# Tuning a minibinder against a NUDIX hydrolase domain-like protein

The binder covers a surface of strands, loops and short helical stretches on a NUDIX hydrolase domain-like protein from Aspergillaceae. All structures and binding effects here are computed, and none has been measured.

Target sequence: MDTYGNSLDAKGRPIVRTGVNAFVFRPDGTFLMGIRKGSHGAGTWGLPGGHLEFGESLEECVHRELKEETDLEVSNVQFFTVTNDFFTNEKKHYTTNFFTAKVMDSEKEAQIMEPNKCDEWAWFTWEEVMDYYREGEDKENKFKEGPLFLPTASLILQREELHPLGFHLMKSVPKTKFVKE

Starting binder, 64 residues: SSSEEAIEELVEELRKSGKFTDEQIEQVRQYLKRMMPPDDDEDWNKEFAKAILDALMSEARRQQ

In silico complex, binder last:
Amino acid sequence: MDTYGNSLDAKGRPIVRTGVNAFVFRPDGTFLMGIRKGSHGAGTWGLPGGHLEFGESLEECVHRELKEETDLEVSNVQFFTVTNDFFTNEKKHYTTNFFTAKVMDSEKEAQIMEPNKCDEWAWFTWEEVMDYYREGEDKENKFKEGPLFLPTASLILQREELHPLGFHLMKSVPKTKFVKE
Amino acid sequence: SSSEEAIEELVEELRKSGKFTDEQIEQVRQYLKRMMPPDDDEDWNKEFAKAILDALMSEARRQQ
Repeated sequence: MDTYGNSLDAKGRPIVRTGVNAFVFRPDGTFLMGIRKGSHGAGTWGLPGGHLEFGESLEECVHRELKEETDLEVSNVQFFTVTNDFFTNEKKHYTTNFFTAKVMDSEKEAQIMEPNKCDEWAWFTWEEVMDYYREGEDKENKFKEGPLFLPTASLILQREELHPLGFHLMKSVPKTKFVKE
Repeated sequence: SSSEEAIEELVEELRKSGKFTDEQIEQVRQYLKRMMPPDDDEDWNKEFAKAILDALMSEARRQQ
């Protein structure tokens, strides 16, 4: 293990880890985020998720992490995209696999099942996330006192043409050529 | 089904807006079919389709 707590490969190099994050949607189009605690990215708002464990599928990991962290059950888990995330201060490196899912009981509150890992759950629109990302902390918003978790910021930066509702949109396109034809 | 109708209504609104390519619209259609199968809760699916349309139109206006 190195001085940053990374496991090492056979050549003594830090291991890149595999993670999952999930956009857990309610019918109103909001999705769940929480304030991270007790590990890398502590104090940041991130999507629910965790580490892929040996022998499970990515979808099984999504179901397991949501149940463990929130007591929520989800259906229709779908792969969205992946980001490459290097946490400069913690010297940790993840590939983060993003999923979308449908919450099965929209009237159930997300529970803080792991209070050493999460301080609060709240429901957000992508518009709220993008407004915060674009305008920063200078405006009143739900993200007070906490920046976005690095993989969420990486999603915006690395996949700017994607929207978490499952499609390739949201980049500027010159209008003169494509609109007419 | 009610879910299939909601998907096609959303697709038609996207098409009428002129802000999305045919490829983008087809990607949305296929995603929604997976998220909103006809044997799921139809009220959930109808509400979600409206939320998706509103989000897409709002983001498209922002991109202009």

Each candidate mutates the incumbent, the best design so far, and is compared with it. Mutations always refer to the binder.

## p.Tyr31Ile and p.Gln64Leu

Problem: What follows from p.Tyr31Ile in helix 2 with p.Gln64Leu at the tail?

Solution: Predicted affinity is about unchanged, so the incumbent stays. Isoleucine retains the tyrosine's contact with target Leu165 and Gly166 but loses Gln78 and the hydrogen bond to Thr100, which therefore looks dispensable here. Neither residue at position 64 steadily engages the target.

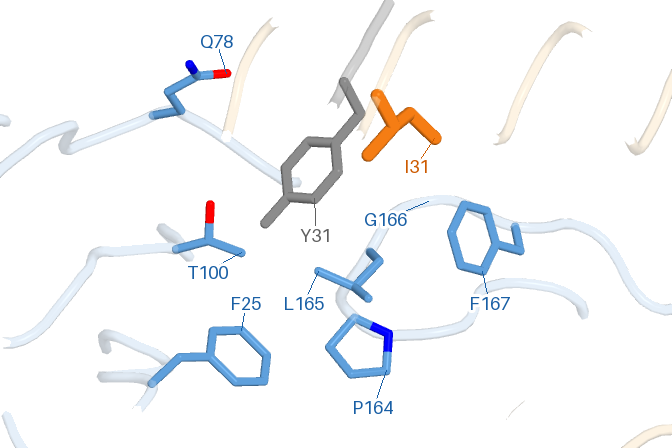
p.Tyr31Ile near target Gln78, Thr100 and Leu165, with the old side chain gray, the new orange and target residues blue. Throughout, dashed lines are the polar contacts of just the one model drawn; some don't hold up in repeat predictions, and the text doesn't count them.

## p.Gln24Arg and p.Glu59Arg

Problem: How do p.Gln24Arg in helix 2 and p.Glu59Arg in helix 3 fare?

Solution: The pair has lower predicted affinity. Arg24 adds target His168 to the existing Leu169 contact, while Arg59 leaves Met170 and only grazes Glu160 and His163. Either mutation could be responsible.

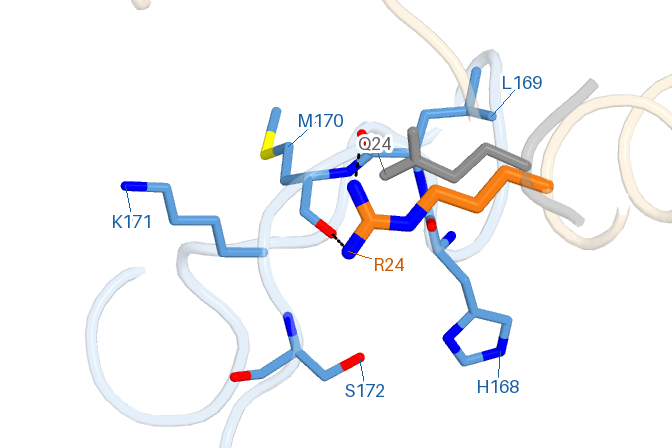
p.Gln24Arg beside target His168 and Leu169.

## p.Glu59Lys

Problem: What does the charge reversal p.Glu59Lys do alone?

Solution: Predicted affinity is lower. The side chain moves from target Met170 to Phe167, and hydrogen bonds to target Thr100 and Gln78 disappear elsewhere. Positive charge may be unwelcome with target Arg134 nearby.

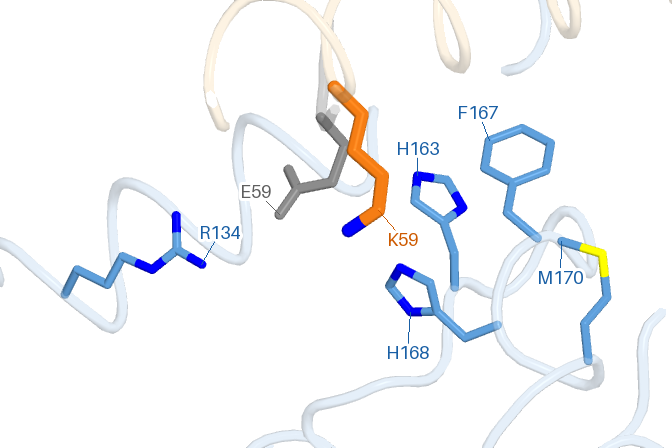
p.Glu59Lys with target Arg134, Phe167 and Met170.

## p.Glu59Trp

Problem: And the bulky, neutral p.Glu59Trp?

Solution: Predicted affinity holds roughly level, and the incumbent remains. Tryptophan trades target Met170 for Glu161, His163 and Leu169. This suggests that lysine's drawback is its charge, since the acid itself is replaceable.

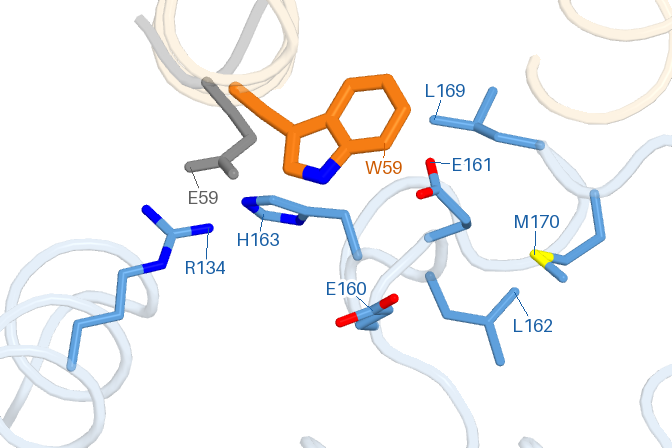
p.Glu59Trp among target Glu161, His163 and Leu169.

## p.Tyr31Glu and p.Glu47Pro

Problem: What comes of p.Tyr31Glu with p.Glu47Pro in helix 3?

Solution: Predicted affinity hardly moves, and neither is kept. Glu31 retains only target Gly166, while Pro47 still meets Pro27. The binder repositions, losing polar links to target Lys102 but gaining contact with Phe25 and Leu169, which may compensate.

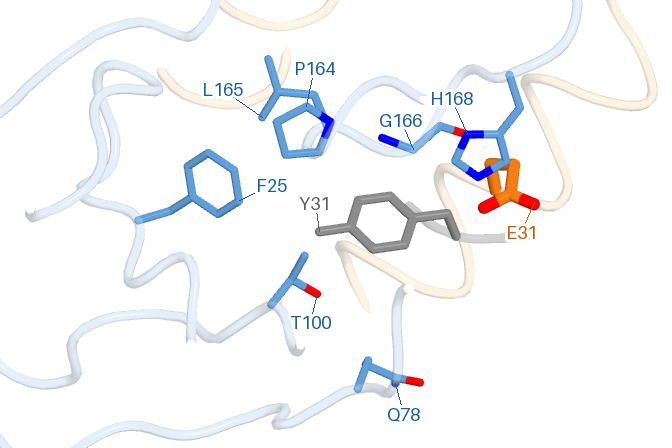
p.Tyr31Glu near target Gln78, Thr100 and Gly166.

## p.Arg34Trp

Problem: How does p.Arg34Trp in helix 2 compare?

Solution: It gives lower predicted affinity. Tryptophan preserves the hydrogen bonds to target Asn76 and Gln78 and spreads over Asn76 and Val77 too. The contacts do not explain the loss, though a large ring may suit this polar patch poorly.

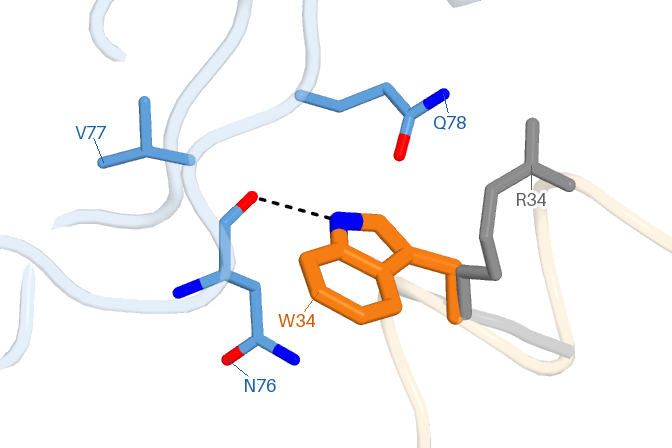
p.Arg34Trp against target Asn76, Val77 and Gln78.

## p.Asp40Asn and p.Leu56Pro

Problem: What happens with p.Asp40Asn in the loop before helix 3 and p.Leu56Pro within that helix?

Solution: Predicted affinity is far lower, and the binder cannot be placed reliably. Asp40 had a hydrogen bond to target Asn76 and a salt bridge to Lys102, and Leu56 lay against Phe167. Asparagine removes the charge and proline tends to break helices, so either could be damaging.

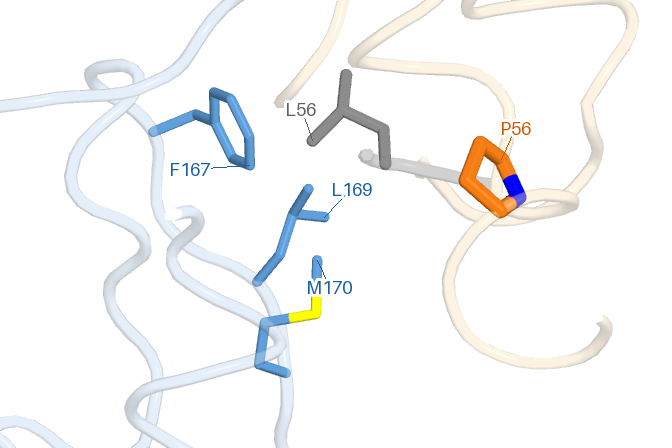
p.Leu56Pro overlaid on the incumbent's pose, near target Phe167 and Leu169.

## p.Gln27Ser and p.Met36Phe

Problem: What is the effect of p.Gln27Ser in helix 2 with p.Met36Phe in the following loop?

Solution: Predicted affinity is higher, making this candidate the incumbent. Serine only brushes target His168, where glutamine rested, and Phe36, like methionine, has just marginal contact with Lys102. Binder Pro37 now meets target Asn76. The loop may sit better, but neither mutation can be credited separately.

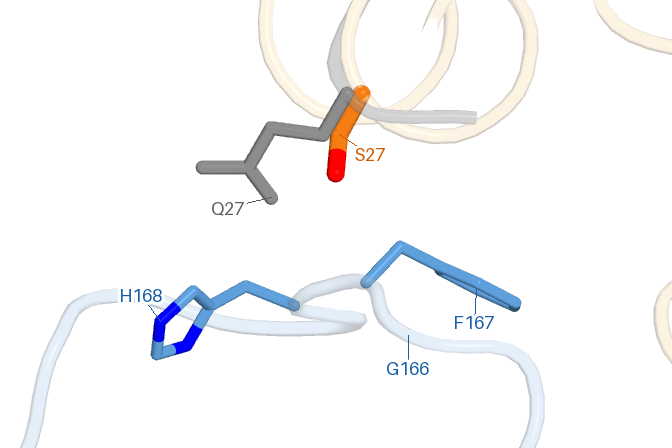
p.Gln27Ser beside target Gly166, Phe167 and His168.

## p.Phe20Thr and p.Trp44Tyr

Problem: How do p.Phe20Thr in an earlier loop and p.Trp44Tyr in helix 3 perform?

Solution: Predicted affinity is much lower, with no trustworthy binding arrangement. In the incumbent, Phe20 lacks a stable target contact, whereas Trp44 lies against target Phe25, Arg26, Pro27 and Lys102 and hydrogen-bonds to the Val103 backbone. Losing the indole is the likelier cause, although Phe20 might support the fold.

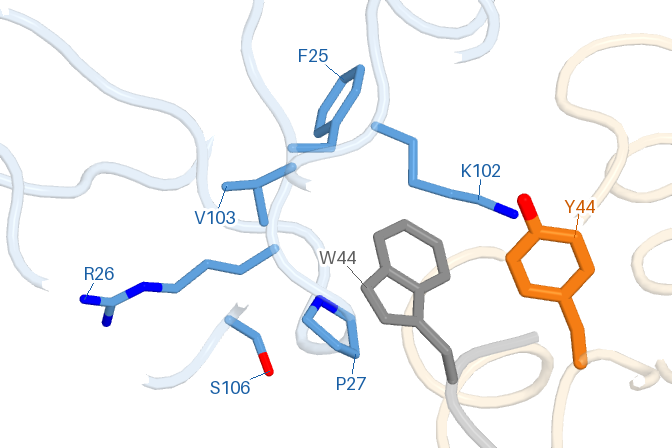
p.Trp44Tyr overlaid on the incumbent's pose, near target Arg26, Pro27, Lys102 and Val103.

## p.Tyr31Leu and p.Trp44Asp

Problem: What about p.Tyr31Leu with p.Trp44Asp?

Solution: This pair also has far lower predicted affinity, and its placement is uncertain. Leucine cannot make tyrosine's hydrogen bond to target Thr100, and aspartate cannot match tryptophan's broad face against Pro27 and Lys102. Earlier tolerance at position 31 points suspicion toward position 44.

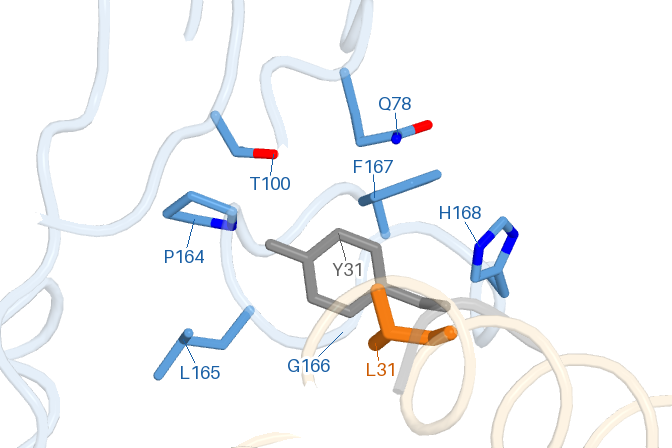
p.Tyr31Leu with target Gln78, Thr100 and Leu165.

## p.Asp40Glu and p.Glu59Arg

Problem: Where does combining p.Asp40Glu and p.Glu59Arg lead?

Solution: Predicted affinity ends up far lower. The longer Glu40 loses the salt bridge to target Lys102 despite keeping its charge. Position 59 exchanges faint contacts with target Arg134 and Leu169 for faint ones with Glu160 and Glu161. Both the lost bridge and the positive charge may contribute.

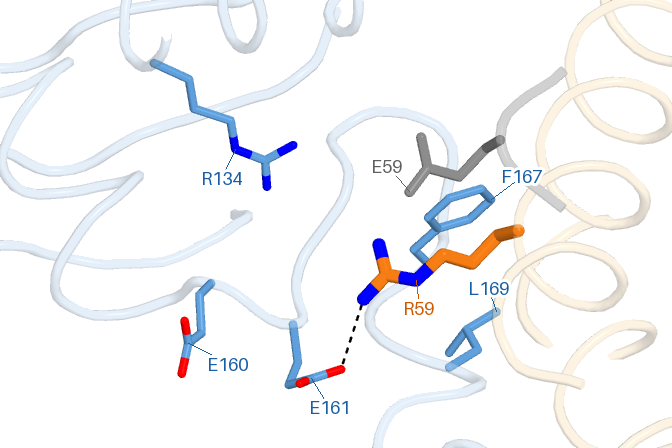
p.Glu59Arg near target Arg134, Glu160 and Glu161.

## p.Pro37Asp and p.Glu47Tyr

Problem: How does the binder respond to p.Pro37Asp in the loop and p.Glu47Tyr?

Solution: Lower predicted affinity results. Asp37 scarcely reaches target Asn76, where proline sat, and Tyr47 keeps Pro27 but loses Asp28. Contacts with target Gly166 and Phe167 also vanish. Proline's rigidity may have helped shape the loop.

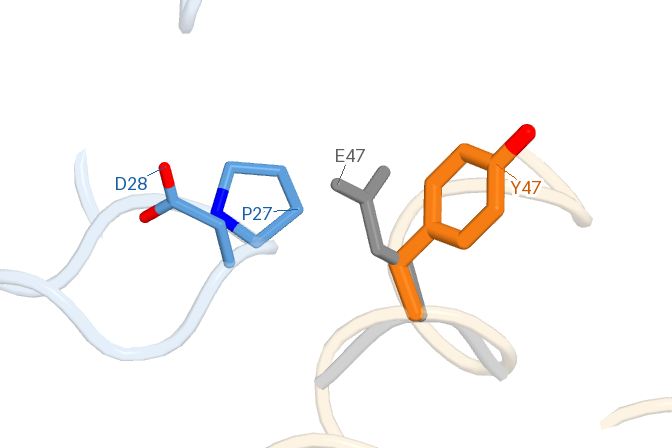
p.Glu47Tyr beside target Pro27 and Asp28.

## p.Arg34Asn and p.Ile52Met

Problem: What do p.Arg34Asn and, in helix 3, p.Ile52Met bring?

Solution: Predicted affinity is higher, and both enter the incumbent. The compact Asn34 maintains arginine's hydrogen bonds to target Asn76 and Gln78, while Met52 covers Leu165 as isoleucine did. Elsewhere, binder Ser27 gains a hydrogen bond to target His168 and binder Phe20 meets Leu169, though some other contacts go. The pair may allow a subtly better fit.

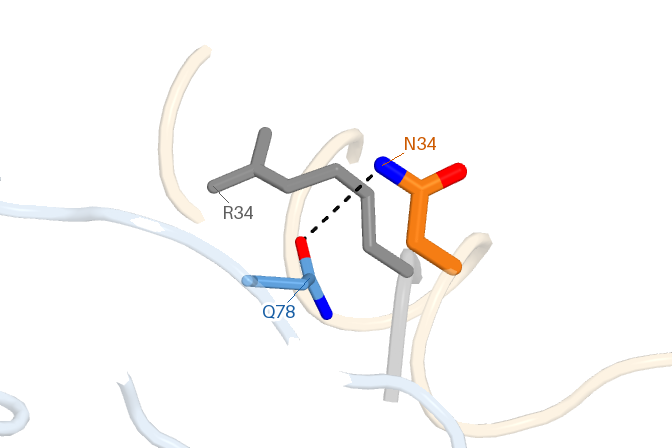
p.Arg34Asn next to target Gln78.

## p.Glu59Lys and p.Arg62Tyr

Problem: How does p.Glu59Lys fare alongside p.Arg62Tyr, one helical turn away?

Solution: Together they give lower predicted affinity. Lys59 leaves target Leu162 and hydrogen-bonds to the Glu161 backbone. Tyr62 disengages, forfeiting arginine's contact with target Glu161 and its bond to the Glu160 backbone. That acidic loop plausibly prefers arginine, but Lys59 is already suspect.

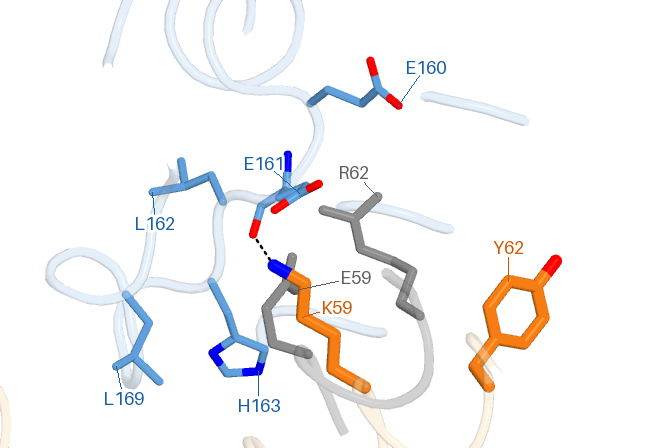
p.Glu59Lys and p.Arg62Tyr near target Glu160, Glu161 and Leu162.

## p.Met35Leu

Problem: What does the conservative p.Met35Leu in helix 2 do?

Solution: Predicted affinity is lower. Leucine keeps methionine's contact and backbone hydrogen bond with target Lys102. Other contacts rearrange, however, and binder Ser27 loses its bond to target His168. The branched side chain may nudge the helix.

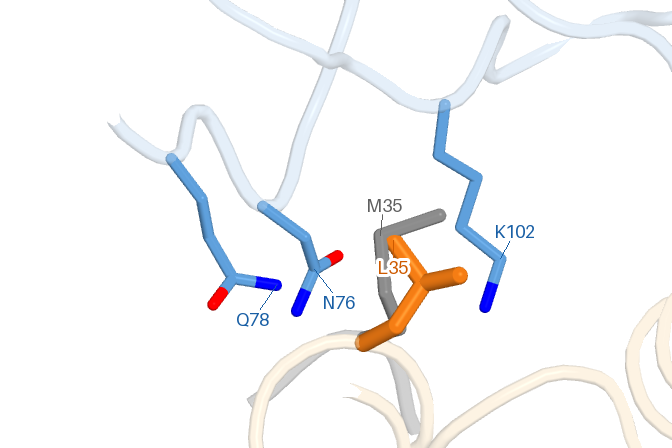
p.Met35Leu with target Asn76, Gln78 and Lys102.

## p.Tyr31Phe and p.Met35Leu

Problem: What if p.Tyr31Phe accompanies p.Met35Leu?

Solution: Predicted affinity is far lower, a larger loss than with leucine alone. Leu35 still holds target Lys102, but Phe31 loses tyrosine's hydrogen bonds to Thr100 and Gln78 and its His168 contact, and the binder settles differently. The hydroxyl may matter in this setting, although earlier candidates managed without it.

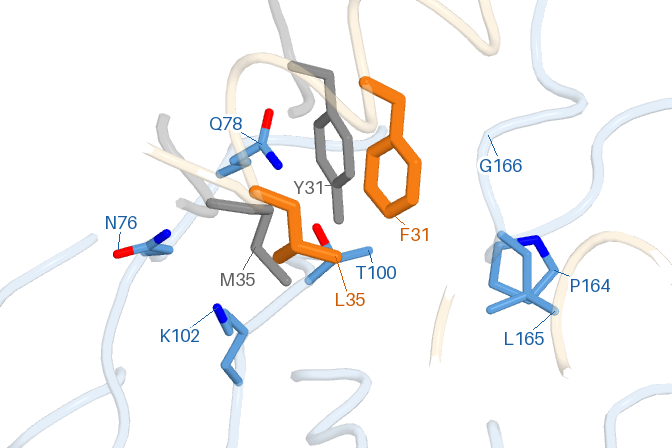
p.Tyr31Phe and p.Met35Leu near target Gln78, Thr100 and Lys102.

## p.Gln63Leu

Problem: How does p.Gln63Leu at the end of helix 3 perform?

Solution: Predicted affinity is higher, and the candidate becomes the incumbent. Glutamine only skimmed target Leu162, Leu169 and Lys171. Leucine nestles against Leu169 and makes a backbone hydrogen bond with Lys171, while binder Arg62 gains a bond to the target Glu161 backbone. Pairing nonpolar side chains probably secures the helix end.

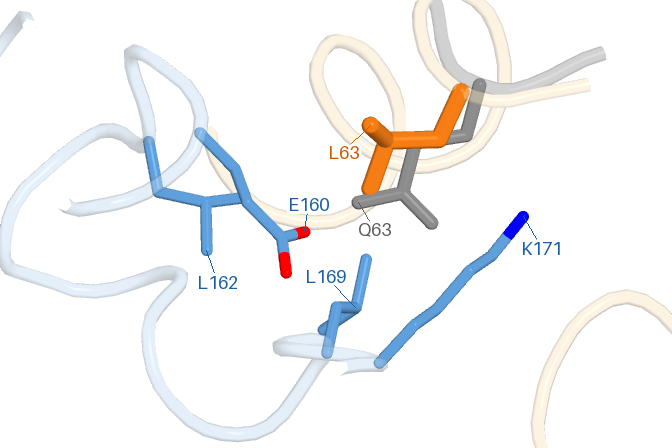
p.Gln63Leu beside target Leu162, Leu169 and Lys171.

## p.Phe48Met

Problem: What follows from p.Phe48Met in helix 3?

Solution: The candidate has much lower predicted affinity. Methionine retains target Phe25 and Pro27, including the backbone hydrogen bond to Pro27, but loses Leu165. The binder moves, shedding contacts with target His168. A rigid ring seems needed to span this hydrophobic patch.

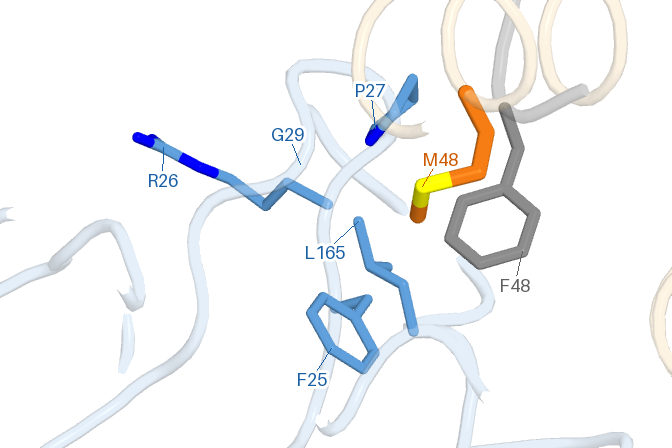
p.Phe48Met among target Phe25, Pro27 and Leu165.

## What this target wants

The best design carries p.Gln27Ser, p.Arg34Asn, p.Met36Phe, p.Ile52Met and p.Gln63Leu. Its predicted affinity is far higher than the starting binder's, and its interface is modelled with confidence.

Final sequence: SSSEEAIEELVEELRKSGKFTDEQIESVRQYLKNMFPPDDDEDWNKEFAKAMLDALMSEARRLQ

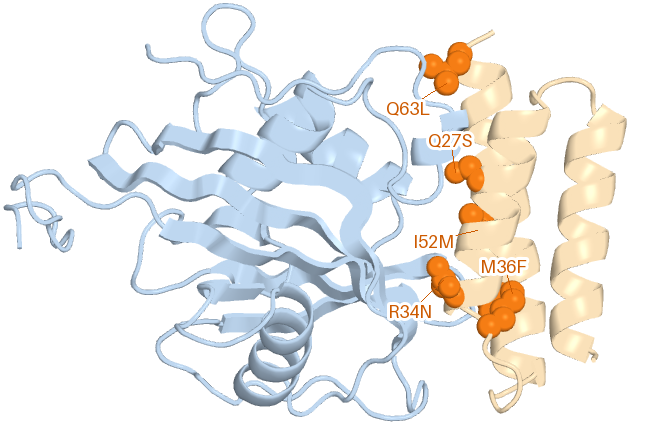
The final complex, with the target pale blue, the binder pale orange and side chains that differ from the start as orange spheres.

The predictions favor an aromatic core in helix 3: binder Phe48 spanning target Phe25, Pro27 and Leu165, and probably Trp44 against Arg26, Pro27 and Lys102. Around target Lys102, they favor unbranched Met35 and apparently the short acid Asp40. At the helix end, they favor nonpolar Leu63 against target Leu169, with Arg62 retained beside Glu160 and Glu161.

With support only from paired mutations, they also favor small polar Ser27 at target His168, Asn34 at Asn76 and Gln78, and hydrophobic Met52 at Leu165, along with Phe36 in the loop. Binder Tyr31 is replaceable early but looks worth keeping later.

The predictions argue against positive charge at binder position 59, tryptophan at 34, leucine at 35 and methionine at 48. Less certainly, they discourage replacing Trp44 or Asp40, or putting proline at 56.